# Mutating a helical minibinder at its interface with HapK

The starting design was a 74-residue minibinder that set three helices against HapK, a bacterial REDY-like protein.

Target sequence: MPIVRFVFAALKPGVSAADYERFEREVDYVTAARLKTIVSYRTHRITETGAGLSGGPWDYVERIEVTDRAAYEVELALAGKELIDELYEKYLDKSKTVSVWSELVEP

Starting binder sequence: MTEEERNKMILRALAEGLWELIDEGRLPGLSQEEMAELVVREAARISPEVIPDDEAYRRALRLIRELIRSAAEQ

The binder gathered its nonpolar side chains around a helical stretch of the target. Leu14, Leu18 and Ile64 of the binder met target Leu78, while Leu18, Met35 and Ile68 surrounded target Val74. Binder Leu67 lay against target Ala77 and Lys81. Polar contacts bordered this patch: binder Trp19 and Gln32 formed hydrogen bonds to target Glu75 and Glu73, respectively, and binder Asp23 made a salt bridge to target Lys36.

All structures and effects on binding were computed, and none was measured. Each step was compared with the parent, the best design up to that point.

## Step 1: Ile22→Met

Ile22→Met, in the binder's first helix, gave a poorer predicted binder and was discarded. Isoleucine had rested against target Lys36, and methionine kept that contact while also reaching Thr37 in the same target loop. The added reach brought no net benefit, perhaps because a flexible methionine costs more to hold in place than a compact, branched isoleucine.

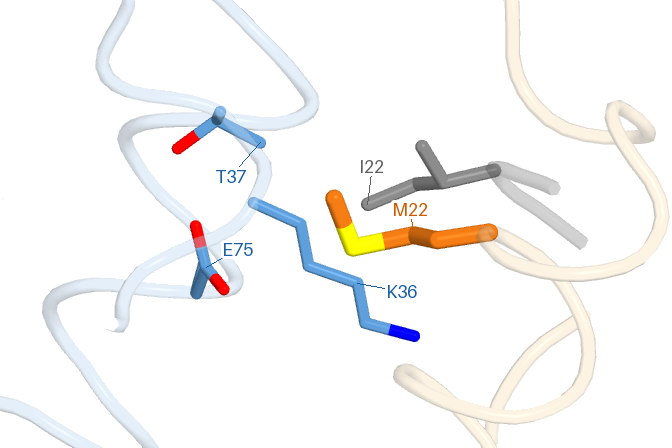
Ile22→Met beside target Lys36, Thr37 and Glu75, with the old side chain in gray, the new one in orange and target residues in blue. These views use one predicted model apiece and draw its polar contacts as dashes; the text counts only contacts that most of the models share.

## Step 2: Gln32→Ala

Gln32→Ala, in the second helix, was expected to enhance affinity, and the mutant became the parent. Glutamine had lain against target Ala70 and Glu73, with a hydrogen bond to the latter, whereas alanine only grazed target Ala70 and Val74. The contacts alone did not explain the gain. Possibly the hydrogen bond was worth little in competition with water, and alanine's strong helical preference counted for more.

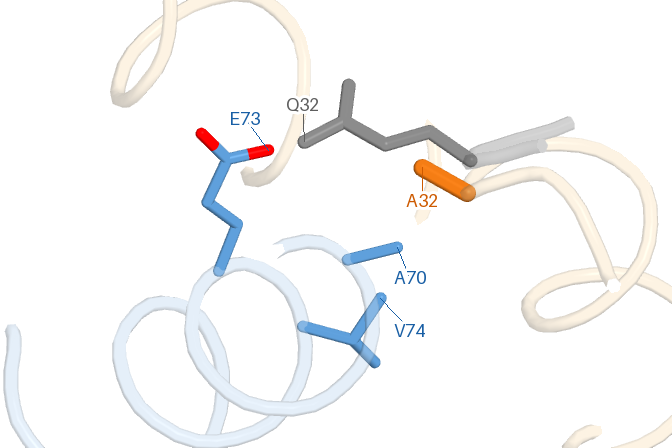
Gln32→Ala with target Ala70, Glu73 and Val74.

## Step 3: Ser70→Trp

With Ser70→Trp, in the third helix, the modelled interaction became much stronger, and the mutation was carried forward. Serine had made no lasting contact with the target. Tryptophan spread across target Leu76, Ala77, Lys81 and Ile84, where its broad ring probably buried nonpolar surface, including the hydrocarbon part of the lysine. Nearby, binder Ala71 settled against target Ala77, and binder Gln74 gained a hydrogen bond to target Lys94.

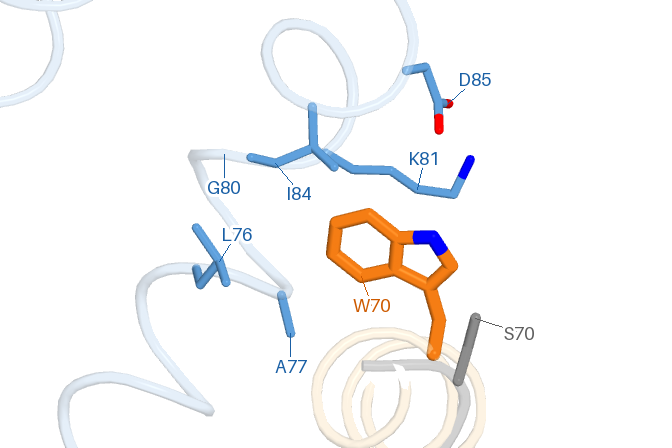
Ser70→Trp among target Leu76, Ala77, Gly80, Lys81, Ile84 and Asp85.

## Step 4: Leu18→Pro/Leu30→Ile

Leu18→Pro/Leu30→Ile was predicted to be severely damaging, so the parent stood. In the first helix, Leu18 had touched target Val74, Glu75 and Leu78, and proline held none of them. Binder Trp19 lost its hydrogen bond to target Glu75, though it now leaned on that residue, and binder Ile22 and Asp23 let go of target Lys36. At loop position 30, either side chain merely brushed target Ala70. Proline, which lacks the amide hydrogen that a helix uses, was the likelier cause, although the mutations were not separated.

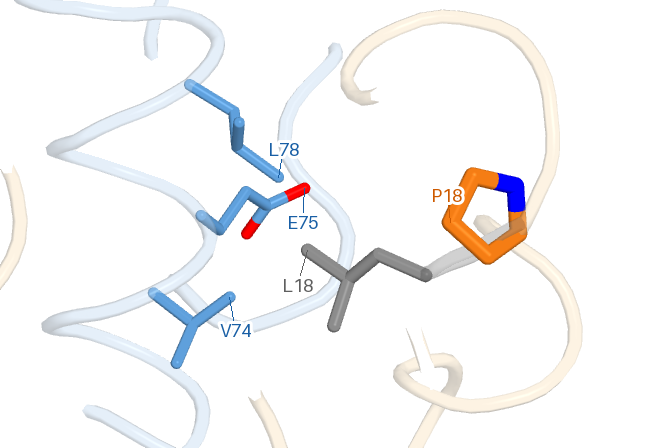
Leu18→Pro facing target Val74, Glu75 and Leu78.

## Step 5: Leu18→Thr/Leu67→Ile

Leu18→Thr/Leu67→Ile produced a far poorer predicted binder and was dropped. Threonine still met target Val74 and Leu78 but no longer Glu75. In the third helix, Ile67 kept target Ala77 and exchanged Lys81 for Leu78. The first helix picked up contacts with target Lys36, Thr37 and Glu75, but binder Leu14, Met35 and Trp70 lost theirs with target Leu78, Ala71 and Leu76, respectively. Both new side chains branch close to the backbone, and either may have disturbed the nonpolar fit.

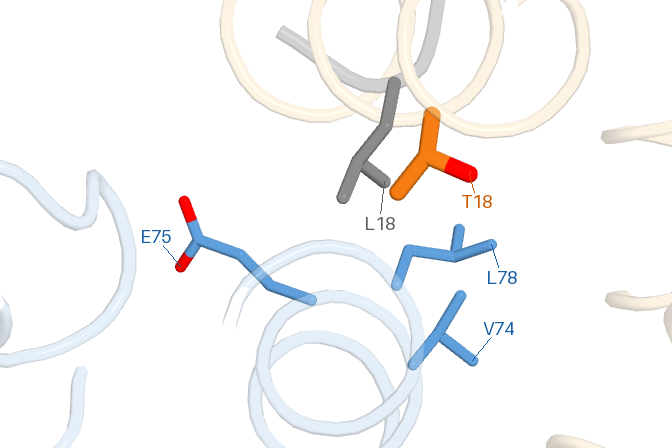
Leu18→Thr with target Val74, Glu75 and Leu78.

## Step 6: Gln74→Asn

Gln74→Asn, at the binder's C-terminus, was expected to reduce affinity sharply, and glutamine was retained. Both residues lay against target Ile84, formed a hydrogen bond to target Lys94 and bonded through their backbone to target Arg5. The contacts therefore offered no explanation. Asparagine is shorter by one methylene group and may have made the same bonds with more strain.

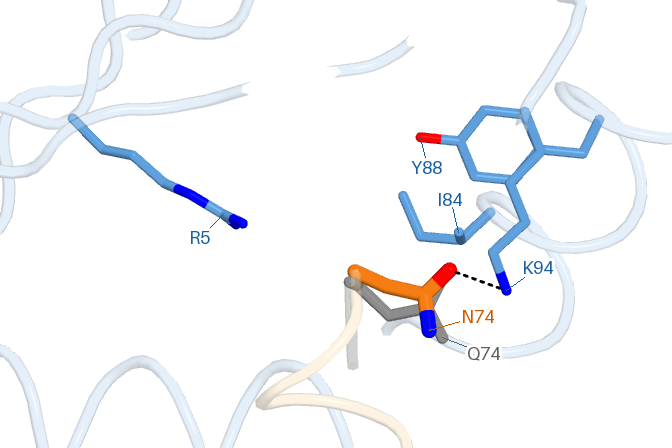
Gln74→Asn near target Arg5, Ile84, Tyr88 and Lys94.

## Step 7: Leu18→Pro/Trp19→Phe

Leu18→Pro/Trp19→Phe made the modelled interaction much weaker, and neither mutation was kept. This time proline stayed against target Val74 and Leu78, losing Glu75. Phenylalanine preserved the contact with target Lys36 but had no ring NH to offer Glu75. New contacts appeared elsewhere, including binder Pro28 with target Asp68, while binder Leu14 left target Leu78, binder Met35 left target Ala71, and the hydrogen bond to target Lys94 disappeared. A distorted helix and a missing donor could both have contributed.

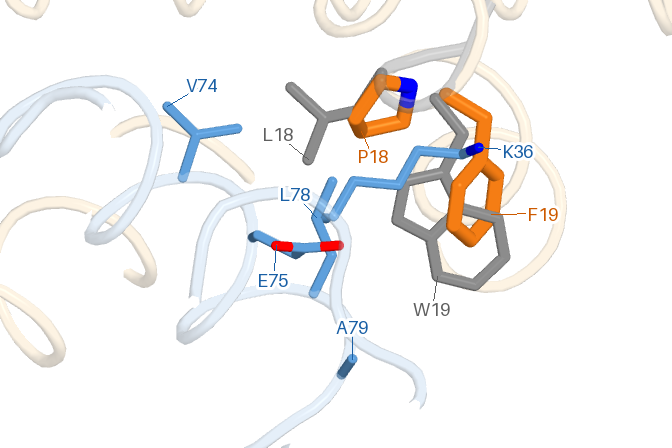
Leu18→Pro/Trp19→Phe beside target Lys36, Val74, Glu75, Leu78 and Ala79.

## Step 8: Asp23→Glu/Met35→Val

Asp23→Glu/Met35→Val was predicted to be damaging, leaving the parent unchanged. Glutamate carried the same charge as aspartate but did not maintain the salt bridge to target Lys36. In the second helix, methionine had stretched over target Ala70, Ala71 and Val74, of which the shorter valine reached only Val74. Either loss might have accounted for the result.

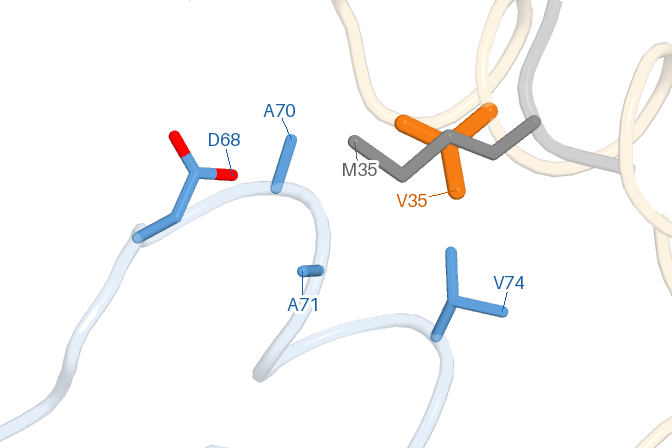
Met35→Val with target Asp68, Ala70, Ala71 and Val74.

## Step 9: Leu18→Phe/Leu67→Val

Leu18→Phe/Leu67→Val was predicted to be tolerated, but offered no clear gain and was not adopted. Phenylalanine kept target Val74, Glu75 and Leu78 and extended to Thr37 and Ala71, while binder Trp19 gained target Ala79. The smaller valine at position 67 held target Ala77 but lost Lys81. The site around position 18 thus appeared to have room for an aromatic ring. The two mutations may each have been neutral, or their effects may have cancelled.

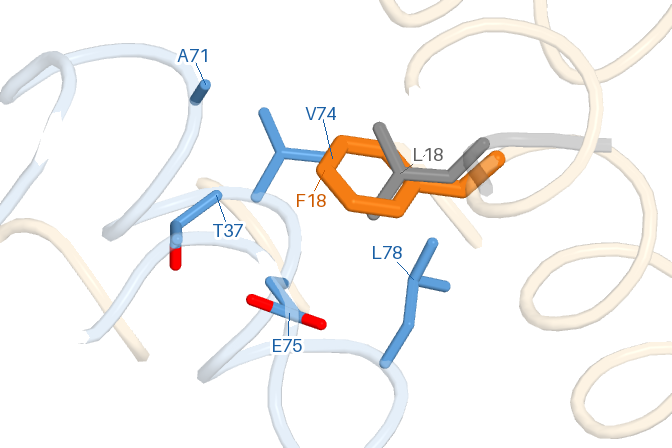
Leu18→Phe among target Thr37, Ala71, Val74, Glu75 and Leu78.

## Step 10: Trp70→Asp

Trp70→Asp yielded a much poorer predicted binder, so tryptophan stayed. Aspartate gave up all of the ring's contacts with target Leu76, Ala77, Lys81 and Ile84, and formed no lasting salt bridge with the lysine. Binder Ala71 also parted from target Ala77, and binder Gln74 lost its hydrogen bonds to target Arg5 and Lys94. Together with step 3, this suggested that the large ring anchored the end of the third helix in a way that small polar residues could not.

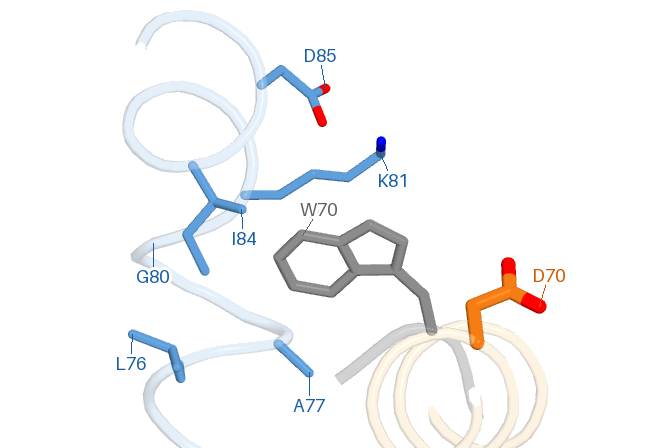
Trp70→Asp with target Leu76, Ala77, Gly80, Lys81, Ile84 and Asp85.

## Step 11: Trp19→Leu

Trp19→Leu was expected to reduce affinity greatly and was rejected. Leucine still rested on target Lys36 but could not donate a hydrogen bond to target Glu75. Tryptophan probably suited this spot because it combines a flat surface for the lysine chain with an NH for the carboxylate. Phenylalanine in step 7 had lacked the same donor.

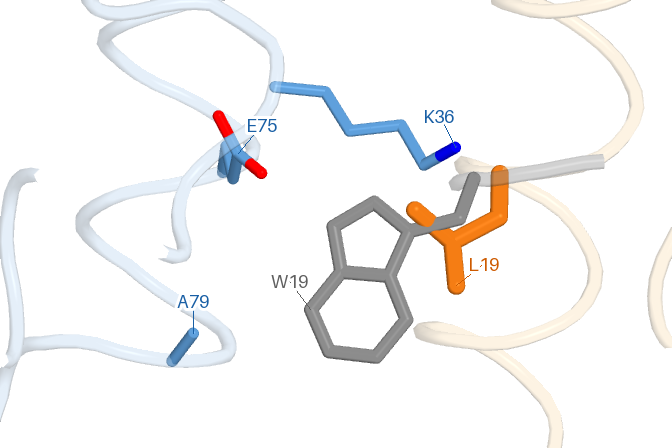
Trp19→Leu near target Lys36, Glu75 and Ala79.

## Step 12: Ala15→Ile/Ala72→Arg

Ala15→Ile/Ala72→Arg was predicted to be advantageous, and the double mutant became the parent. In the first helix, Ala15 had scarcely reached target Leu78, whereas isoleucine fitted against both Leu78 and Ala79. In the third helix, Arg72 formed a salt bridge to target Glu73 from a previously unengaged position. These additions apparently outweighed the loss of contact between binder Leu67 and target Lys81, and between binder Trp70 and target Leu76. Neither mutation was tested alone, so the credit could not be divided.

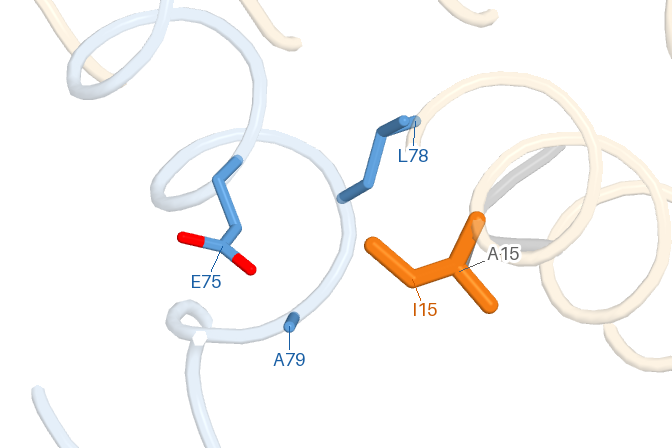
Ala15→Ile beside target Glu75, Leu78 and Ala79.

## Step 13: Leu18→Val/Asp23→Glu

After Leu18→Val/Asp23→Glu, the modelled interaction was far weaker, and the pair was discarded. Valine only skimmed target Val74 and Leu78, where leucine had engaged both, along with Glu75. Unlike in step 8, glutamate preserved the salt bridge to target Lys36. The contacts pointed to inadequate reach at position 18, although a cost from the glutamate could not be excluded.

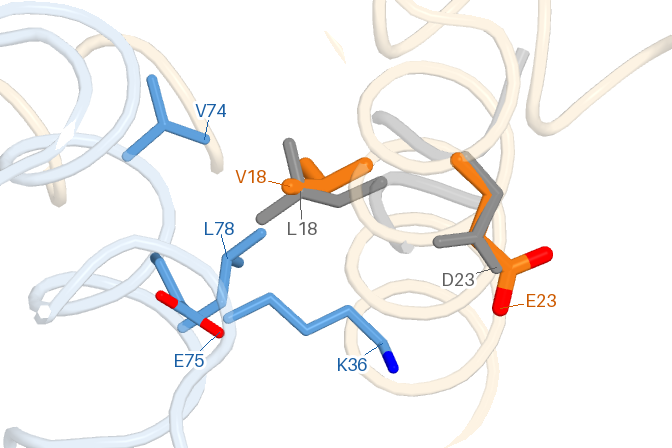
Leu18→Val/Asp23→Glu with target Lys36, Val74, Glu75 and Leu78.

## Step 14: Leu27→Ile

Leu27→Ile left predicted affinity about the same, and the parent was kept. This loop residue traded a glancing contact with target Ala71 for a firmer one with target Asp68, and binder Leu67 regained target Lys81. At the margin of the interface, the difference between the two isomers seemed to matter little.

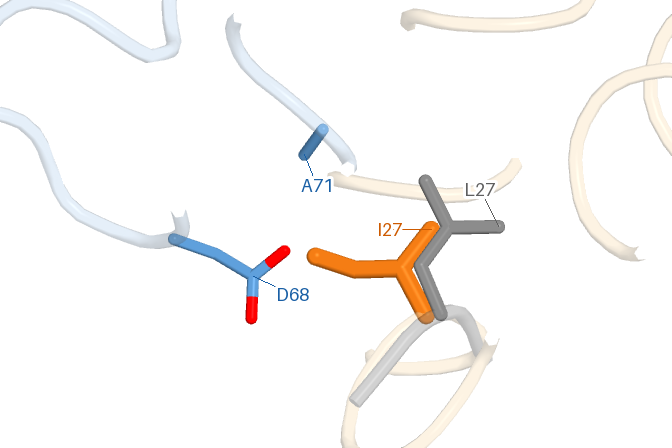
Leu27→Ile near target Asp68 and Ala71.

## Step 15: Ala32→Ser/Met35→Lys

Ala32→Ser/Met35→Lys was predicted to be roughly neutral and was not carried forward. Where alanine had made only light contact, serine formed hydrogen bonds to target Glu73 and the backbone of target Ala70. Lysine covered target Ala70, Ala71 and Val74 as methionine had, and added a salt bridge to target Asp68. The third helix also gained contacts with target Leu76 and Lys81. The new polar bonds may have done little more than repay the cost of removing water from the groups involved.

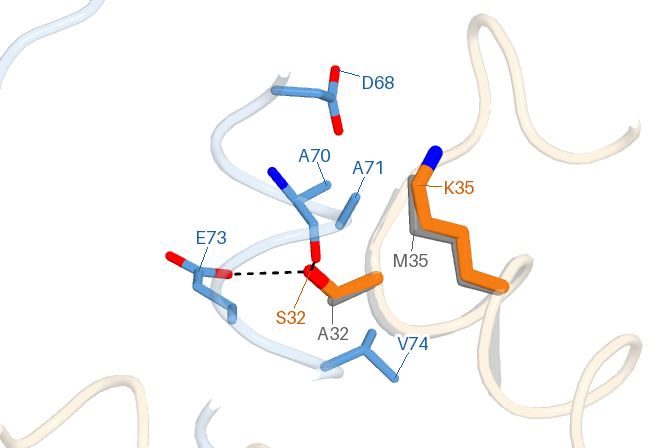
Ala32→Ser/Met35→Lys facing target Asp68, Ala70, Ala71, Glu73 and Val74.

## Step 16: Ile15→Asp

Ile15→Asp was predicted to be highly damaging, and isoleucine remained. Aspartate lost the contacts with target Leu78 and Ala79 and placed a negative charge close to target Glu75. Lost nonpolar burial and charge repulsion probably acted together, and the return of binder Leu67 to target Lys81 did not compensate.

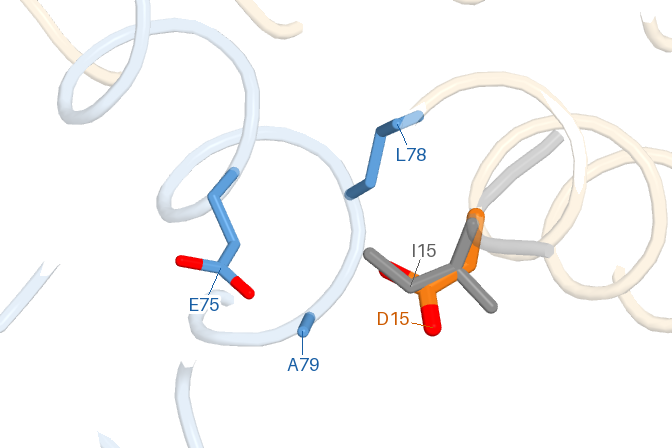
Ile15→Asp with target Glu75, Leu78 and Ala79.

## Step 17: Ile15→Phe/Ala32→Val

Ile15→Phe/Ala32→Val gave a poorer predicted binder and was set aside. Phenylalanine touched target Ala79 but lost Leu78, while valine sat more firmly on target Ala70 than alanine had. The ring may have been a poor match in shape, or valine may have been less comfortable in the second helix. The paired mutations left both possibilities open.

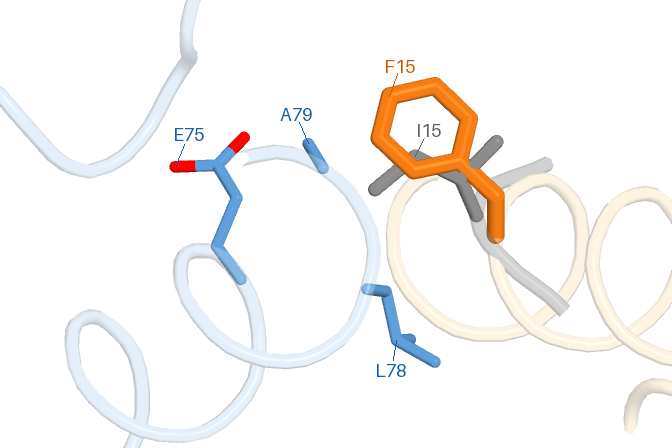
Ile15→Phe beside target Glu75, Leu78 and Ala79.

## The resulting design: Ala15→Ile/Gln32→Ala/Ser70→Trp/Ala72→Arg

The best design was the parent established in step 12, which also carried the mutations from steps 2 and 3. It was a far better predicted binder than the starting design, and its interface was modelled with confidence.

Final binder sequence: MTEEERNKMILRALIEGLWELIDEGRLPGLSAEEMAELVVREAARISPEVIPDDEAYRRALRLIRELIRWAREQ

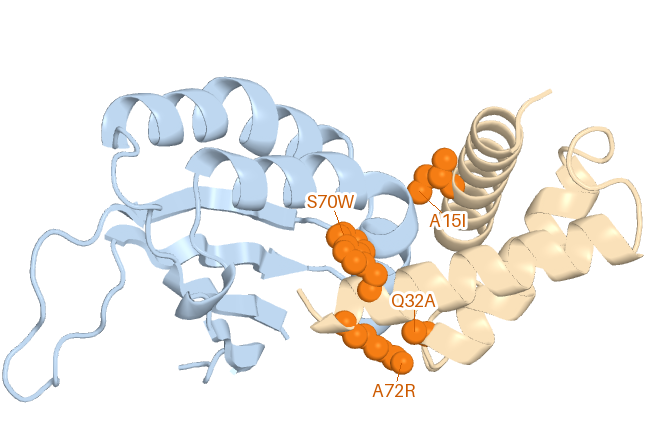
The whole final complex, with the target in pale blue, the binder in pale orange and the side chains that differ from the start as orange spheres.

## What HapK wanted from a binder

The predictions favored a nonpolar core fitted around target Val74, Ala77 and Leu78, supplied by binder positions 14, 15, 18, 35, 64, 67 and 68. Position 18 appeared to need a large hydrophobic residue, leucine or possibly phenylalanine, though it was only ever mutated alongside another position. Isoleucine suited position 15, and a long side chain seemed to suit position 35. At position 32, alanine was preferred to glutamine.

Around that core, the predictions favored two binder tryptophans: Trp70 to cover target Ala77, Lys81 and Ile84, and Trp19 to span target Lys36 and Glu75. They strongly preferred glutamine to asparagine at binder position 74. The best design also paired binder Asp23 with target Lys36 and binder Arg72 with target Glu73, although neither salt bridge was tested in isolation.

The predictions argued against proline, threonine or valine at binder position 18, aspartate at 15, small polar residues at 70, methionine at 22 and loss of the indole ring at 19. Extra contacts and hydrogen bonds did not reliably raise predicted affinity. The largest computed gain came from placing a broad hydrophobic side chain on target surface that the starting design had left partly uncovered.